# Editing a nanobody against an addiction module antidote protein

The target is a bacterial addiction module antidote protein: MGKISSYQEDLIESLKDPEEAAAYLNAAIEEGDRAVFLLALRNVAKARGGMTSIAEKTGLNRESLCRMLSKKGNPEIESVYALLHAVGLRLAVEPEAQRTQTV

The starting nanobody, numbered sequentially along the chain: DVQLVESGGGLVQPGGSLRLSCAASGDISRFYGNGWYRQAPGKQRELVATIFGKSYKNYADSVKGRFTISRDNAKNTVYLQMNSLRPEDTAVYYCNATRLGKDDGEEDYWGQGTLVTVSS

All structures and effects described here are computed rather than measured, and real binding may differ.

## Histidine at 32, isoleucine at 58

Once histidine in place of Tyr32 and isoleucine in place of Asn58 are introduced, the predicted interaction strengthens. In CDR1, Tyr32 lies against the target's Val36 and Leu39, while histidine keeps only Leu39. In CDR2, Asn58 merely grazes the target's Glu20, whereas isoleucine settles against Leu11 and Ser14. That new hydrophobic contact is a plausible cause, though neither edit is tested alone. This variant becomes the template, the best design so far, on which further edits are made.

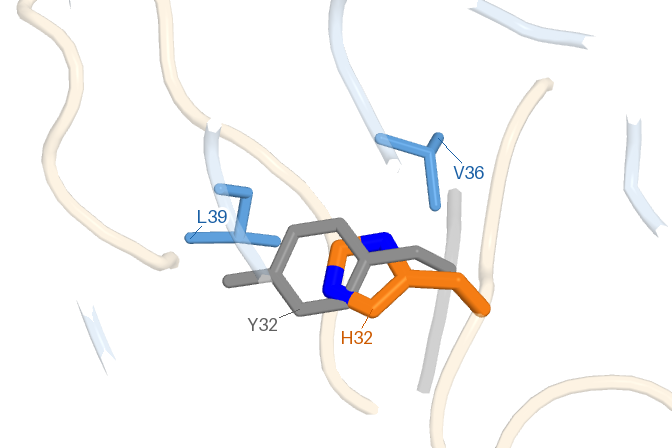
Histidine in place of Tyr32, with the old side chain gray, the new one orange and the target's Val36 and Leu39 blue. In every panel, a dashed line is a polar contact in that particular model; the text counts only contacts that most of the models share.

## Serine at 30 and 56

Binding by the variant with serine in place of both Arg30 and Tyr56 is predicted to trail the template's badly. Tyr56, in CDR2, hydrogen-bonds to the target's Glu20 and rests against Glu20, Ala23 and Tyr24. Serine keeps a hydroxyl but has little reach, and only skims that helix. The binder also loses the salt bridge from Arg30 to the target's Asp33, and Ile58's contact with Leu11. Either edit could be responsible, and neither is kept.

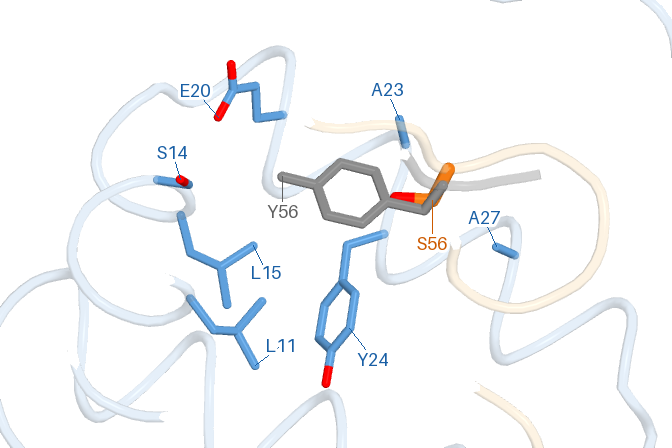
Serine in place of Tyr56, near the target's Glu20, Ala23, Tyr24 and Ala27.

## Serine at 56, valine at 98

What serine in place of Tyr56 and valine in place of Thr98 do to predicted binding is weaken it sharply. In CDR3, valine meets the target's Tyr7 just as the similarly shaped threonine does, so suspicion falls on the missing ring at 56. The binder's Arg30 and Ser55 also lose their polar links to Asp33 and Glu30. The template stands.

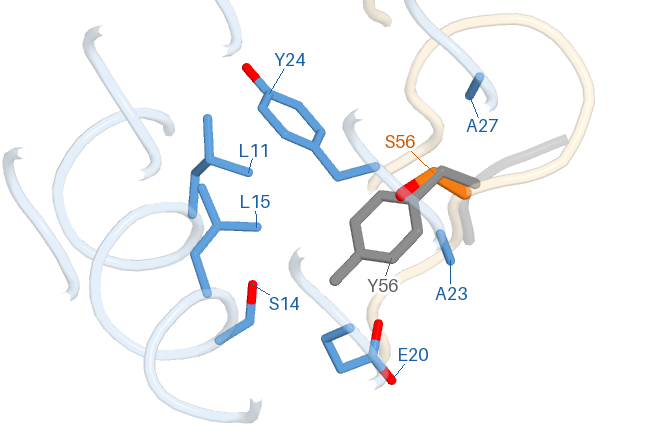
Serine in place of Tyr56, with the target's Glu20, Ala23 and Tyr24.

## Asparagine at 56

Once asparagine in place of Tyr56 is in the sequence, expected affinity is far lower. Asparagine touches the target's Tyr24 and Ala27 but loses Glu20 and Ala23, and the binder's Arg30 and Ile58 slip from Asp33 and Leu11. This single edit shows that the tyrosine matters in its own right, probably because it both covers the helix surface and carries a hydroxyl out to Glu20. Tyr56 stays.

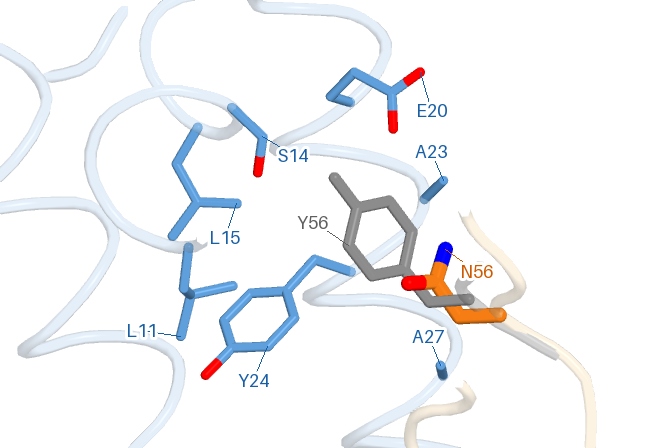
Asparagine in place of Tyr56, beside the target's Glu20, Ala23, Tyr24 and Ala27.

## Isoleucine at 53

With isoleucine introduced in place of Gly53, the modelled interaction persists essentially unaltered. This CDR2 glycine hardly reaches the target's Glu31. Isoleucine does lean on it, but a charged partner offers little to a hydrophobic side chain, and the binder's Arg30–Asp33 and Ser55–Glu30 links to the target disappear. Gains and losses may simply cancel, and the template keeps glycine.

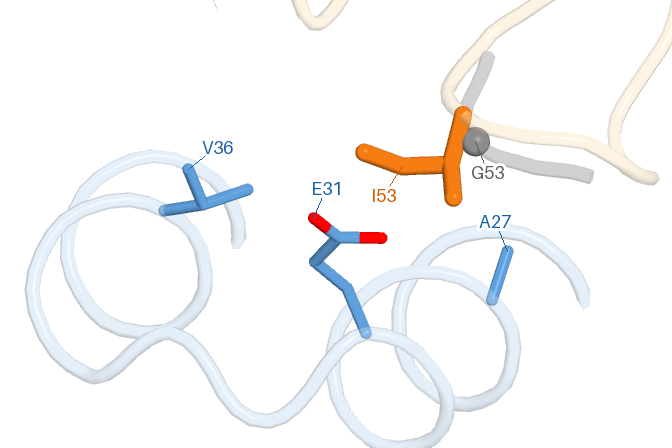
Isoleucine in place of Gly53, near the target's Ala27, Glu31 and Val36.

## Proline at 57, serine at 105

Binding by the variant with proline in place of Lys57 and serine in place of Gly105 is predicted to surpass the template's. Neither position has a lasting contact with the target, before or after. Elsewhere, the binder's Asp104 trades a backbone hydrogen bond with the target's Arg42 for a salt bridge, while Arg30 lets go of Asp33. Both edits restrict backbone freedom and might steady CDR2 and CDR3, but the contacts cannot say which helps. Both enter the template.

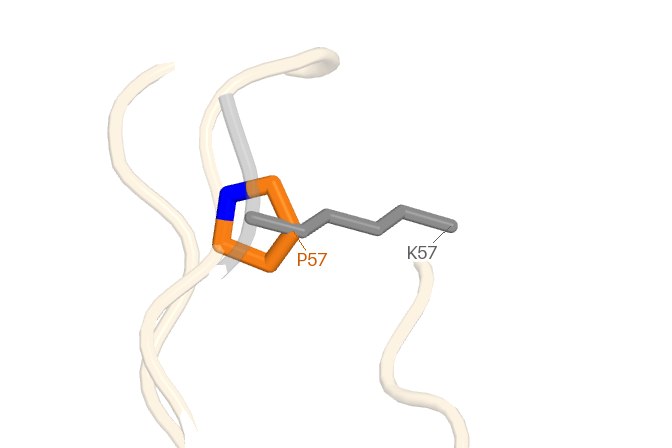
Proline in place of Lys57, with no target residue close enough to be drawn.

## Valine at 32, tryptophan at 100

What valine in place of His32 and tryptophan in place of Leu100 do to computed binding is weaken it greatly. In this template His32 touches the target's Val36 and Leu39, and valine retains only Leu39. In CDR3, Leu100 touches Ala35; tryptophan extends to Leu39, Ser70 and Lys71 too, with a backbone hydrogen bond to Lys71.

The binder gains contacts around the target's Tyr7 and Asp10, but its Arg71 and Asp104 lose their salt bridges to Glu31 and Arg42. A wider footprint need not be a better fit, and both edits are dropped.

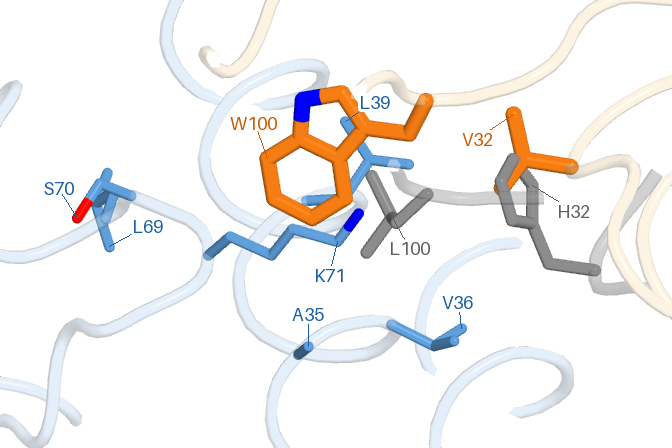
Tryptophan in place of Leu100 and valine in place of His32, with the target's Ala35, Val36, Leu39, Ser70 and Lys71.

## Proline at 56, leucine at 58

Once proline in place of Tyr56 and leucine in place of Ile58 are in the sequence, predicted affinity is much lower. In the template, Tyr56 hydrogen-bonds to the target's Ser14 as well as Glu20, and Ile58 lies against Asp10 and Leu11. The variant cannot be placed reliably, so its contacts are unknown. Losing the tyrosine seems likelier to matter than the conservative change at 58. Neither edit is retained.

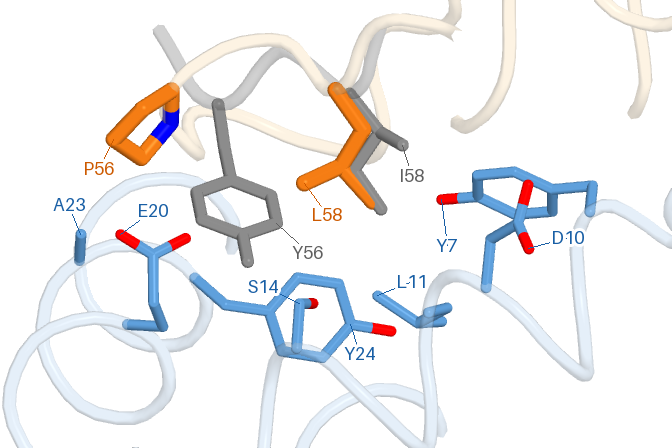
Proline in place of Tyr56 and leucine in place of Ile58, laid onto the earlier design's pose near the target's Asp10, Leu11, Glu20 and Tyr24.

## Threonine at 32, isoleucine at 50

Once threonine in place of His32 and isoleucine in place of Thr50 are introduced, the predicted interaction weakens severely. Thr32 keeps the target's Leu39 but loses Val36. In CDR2, Thr50 touches only Tyr7, while isoleucine also reaches Asp10 and Leu11.

The binder shifts, gaining framework contacts with the target's Tyr7 and Asp10 but losing the bonds from its Arg71 to Glu31 and from Gly101 to Lys71. Extra bulk at 50 may displace it, although the edit at 32 could equally be responsible. The template is unchanged.

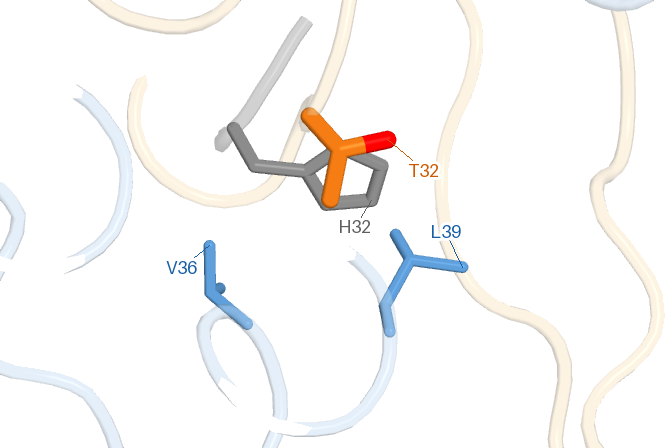
Threonine in place of His32, beside the target's Val36 and Leu39.

## Valine at 56, tryptophan at 100

Binding by the variant with valine in place of Tyr56 and tryptophan in place of Leu100 is expected to fall far below the template's. No dependable pose emerges. Valine cannot supply tyrosine's hydrogen bonds, and tryptophan puts a large ring where leucine meets the target's Ala35. Their effects cannot be separated, and both are discarded.

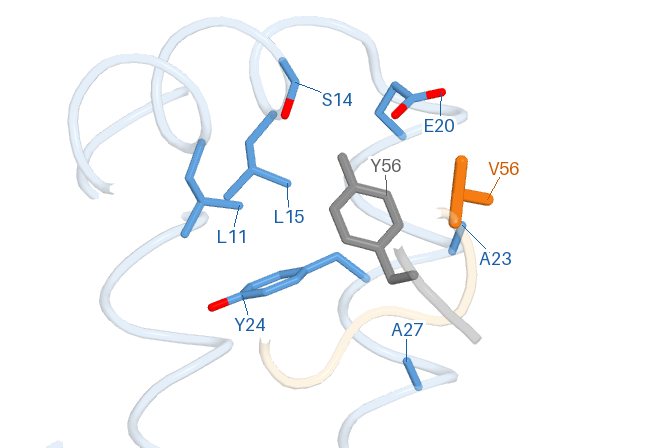
Valine in place of Tyr56, laid onto the earlier design's pose near the target's Ser14, Glu20 and Tyr24.

## Valine at 33

What valine in place of Gly33 does to predicted binding is strengthen it. This CDR1 glycine has no persistent target contact, whereas valine sits against the target's Tyr7. The binder's framework Leu47 now meets Tyr7 too, and Leu100 gains Val36. A compact hydrophobic side chain probably fills unused space beside the aromatic ring and helps the surrounding surface seat. Val33 joins the template.

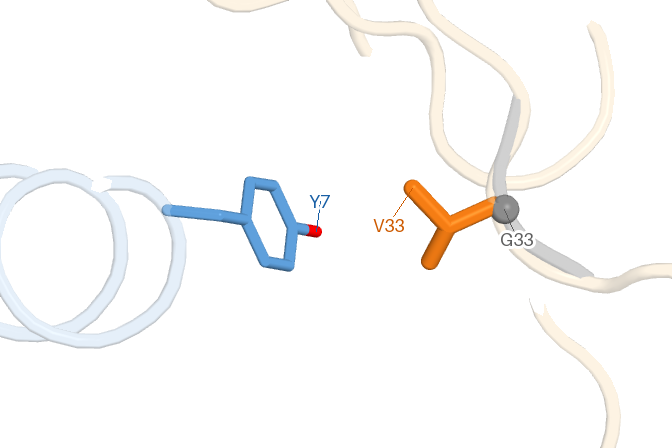
Valine in place of Gly33, next to the target's Tyr7.

## Aspartate at 102, threonine at 105

Once aspartate in place of Lys102 and threonine in place of Ser105 are in the sequence, expected affinity is about the same. Reversing the charge near the target's Lys71 looks attractive, but aspartate only brushes it, as lysine does. Position 105 stays clear of the target, and the binder's Leu100 picks up Leu39. These CDR3 side chains appear peripheral, and the template stays as it is.

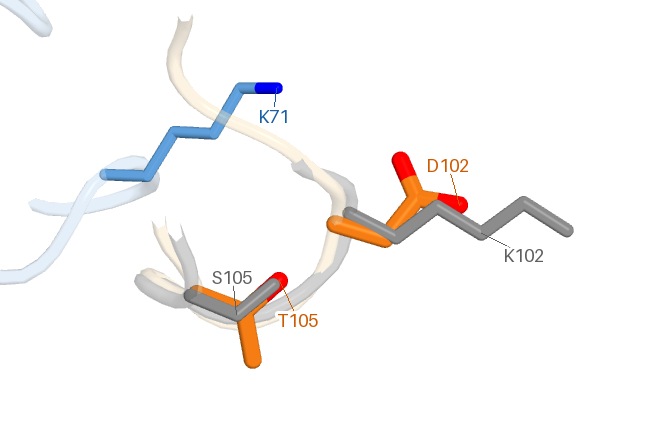
Aspartate in place of Lys102 and threonine in place of Ser105, with the target's Lys71.

## Asparagine at 56, methionine at 100

Once asparagine in place of Tyr56 and methionine in place of Leu100 are introduced, the modelled interaction weakens drastically. The template's tyrosine holds the target's Glu20, Ala23 and Tyr24, and its leucine Ala35 and Val36, but the variant has no trustworthy placement. Asn56 is already costly alone, so we learn little about methionine. Neither is adopted.

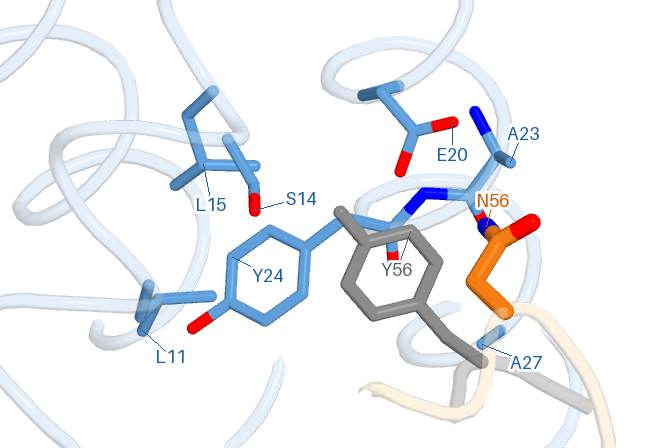
Asparagine in place of Tyr56, laid onto the earlier design's pose near the target's Glu20, Ala23 and Tyr24.

## Aspartate at 53, valine at 100

Binding by the variant with aspartate in place of Gly53 and valine in place of Leu100 is predicted to lag far behind the template's. Its pose is uncertain, so any explanation rests on chemistry. Aspartate would bring negative charge close to the target's Glu31, and valine may be too short to reach Ala35 and Val36. Both are set aside.

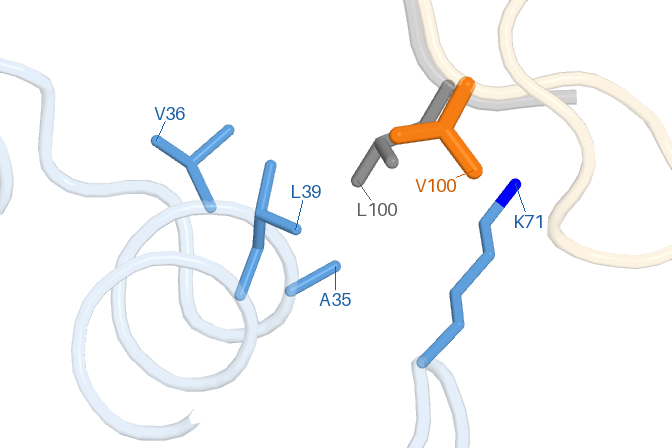
Valine in place of Leu100, laid onto the earlier design's pose near the target's Ala35, Val36 and Leu39.

## Arginine at 56

What arginine in place of Tyr56 does to computed binding is weaken it heavily. Arginine could in principle pair with the target's Glu20, yet no convincing pose forms. Length and complementary charge apparently cannot replace a rigid ring lying against Ala23 and Tyr24. The template keeps tyrosine.

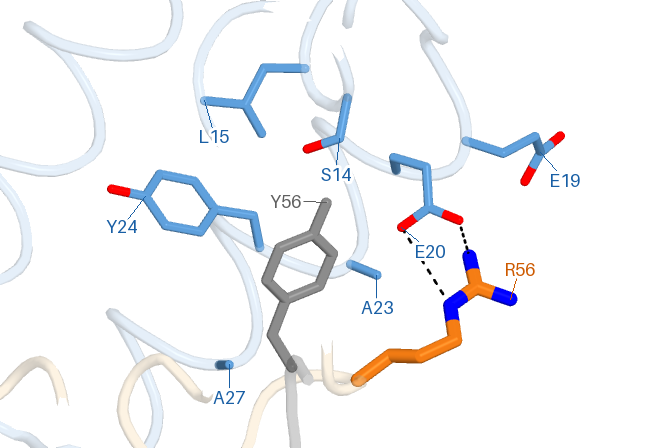
Arginine in place of Tyr56, with the target's Glu20, Ala23 and Tyr24.

## Valine at 32, glycine at 33

Once valine in place of His32 and glycine in place of Val33 are in the sequence, predicted affinity is far lower. Val32 retains the target's Val36 and Leu39 and adds a backbone hydrogen bond to Tyr7, but Gly33 scarcely reaches that residue. Framework contacts rearrange, with Leu47 moving from the target's Tyr7 to Asp10, and the binder's Ile58 and Arg71 lose Asp10 and Glu31. Undoing the helpful valine at 33 probably explains at least part of the loss, and the variant is not kept.

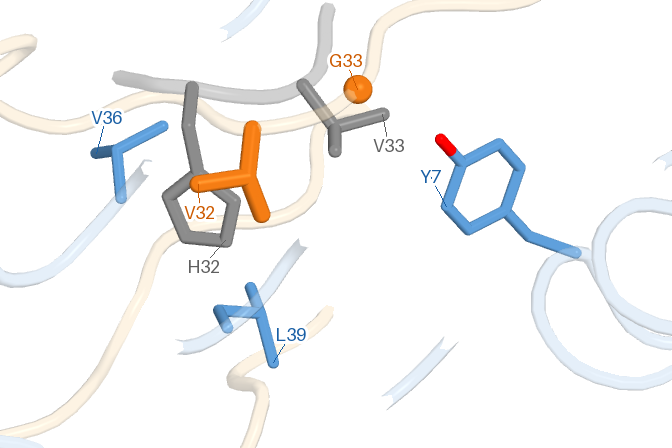
Valine in place of His32 and glycine in place of Val33, with the target's Tyr7, Val36 and Leu39.

## Serine at 53 and 56

Once serine is introduced in place of both Gly53 and Tyr56, the expected interaction weakens steeply. The binder's position cannot be resolved with confidence. Gly53 offers only a glancing contact with the target's Glu31, so removing the tyrosine from Glu20, Ala23 and Tyr24 is the likelier cause. The template carries on unedited.

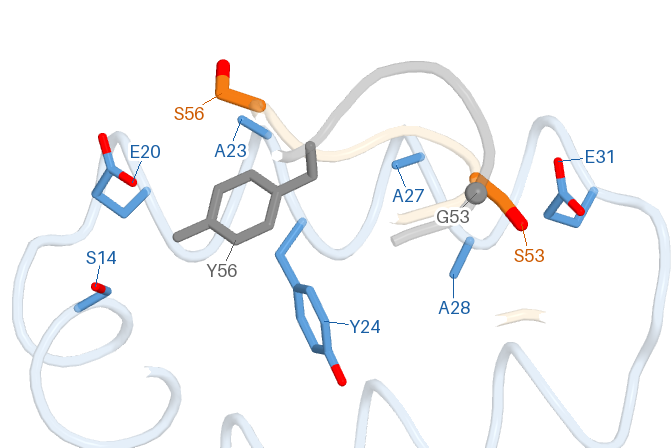
Serine in place of Tyr56 and Gly53, laid onto the earlier design's pose near the target's Glu20, Tyr24 and Glu31.

## Phenylalanine at 100

Binding by the variant with phenylalanine in place of Leu100 is predicted to trail the template's. The ring touches the target's Leu39 instead of Ala35 and Val36, and the binder's Asp104 loses contact with Ser70. Both side chains are hydrophobic, so shape probably decides: the flat ring seems not to fit where branched leucine does. Leucine stays.

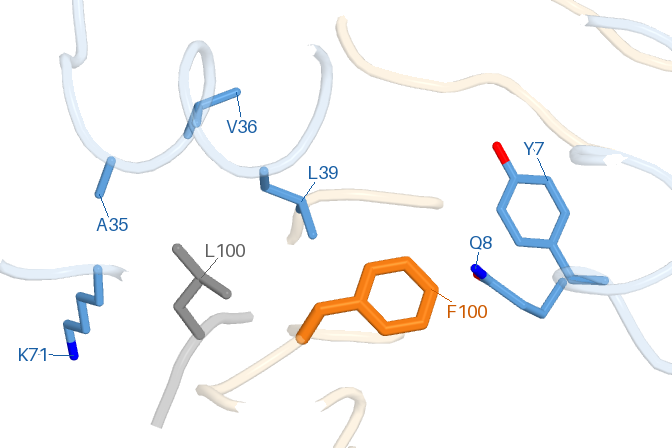
Phenylalanine in place of Leu100, near the target's Ala35, Val36 and Leu39.

## The final design and what the target wants

The best design carries His32, Val33, Pro57, Ile58 and Ser105. Its modelled interface is confident, and it is predicted to bind far better than the starting nanobody.

Final sequence: DVQLVESGGGLVQPGGSLRLSCAASGDISRFHVNGWYRQAPGKQRELVATIFGKSYPIYADSVKGRFTISRDNAKNTVYLQMNSLRPEDTAVYYCNATRLGKDDSEEDYWGQGTLVTVSS

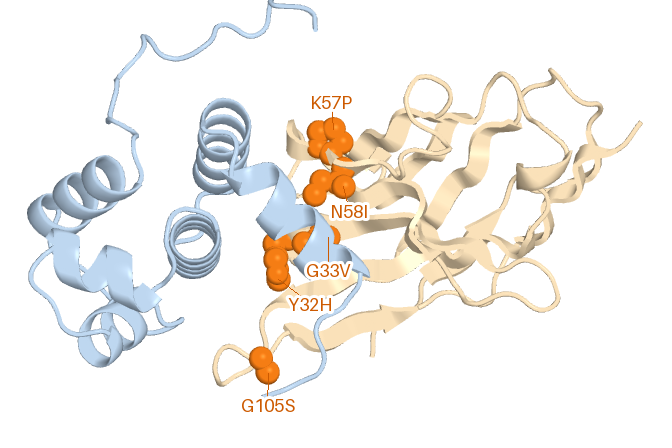
The whole final complex, with the target pale blue, the binder pale orange and the side chains that differ from the start as orange spheres.

Above all, the predictions favor tyrosine at binder position 56, its ring against the target's Ala23 and Tyr24 and its hydroxyl at Glu20. Every variant replacing it fares far worse, though no other aromatic is tried. Nearby Phe52, never edited, covers the target's Tyr24, Ala27, Ala28 and Val36.

They also favor modest hydrophobic side chains against the helices: valine at 33 beside the target's Tyr7, which the binder's Leu47 and Thr50 also touch, and leucine at 100 against Ala35 and Val36. Ile58 by the target's Leu11 and His32 by Val36 and Leu39 are supported only as a pair, as are Pro57 and Ser105, which may act through loop shape.

Polar links complete the modelled interface, from the binder's Ser55 to Glu30, Arg71 to Glu31, Asp104 to Arg42, and Gly101 and Asp104 to the target's Lys71. These positions are never edited, but several poor variants lose the salt bridges.

The predictions argue against removing Tyr56, returning position 33 to glycine or putting a ring at 100. On weaker evidence from paired edits, they also discourage valine or threonine at 32, extra bulk at 50 and an acid at 53. Added contacts appear to help only when the existing fit survives them.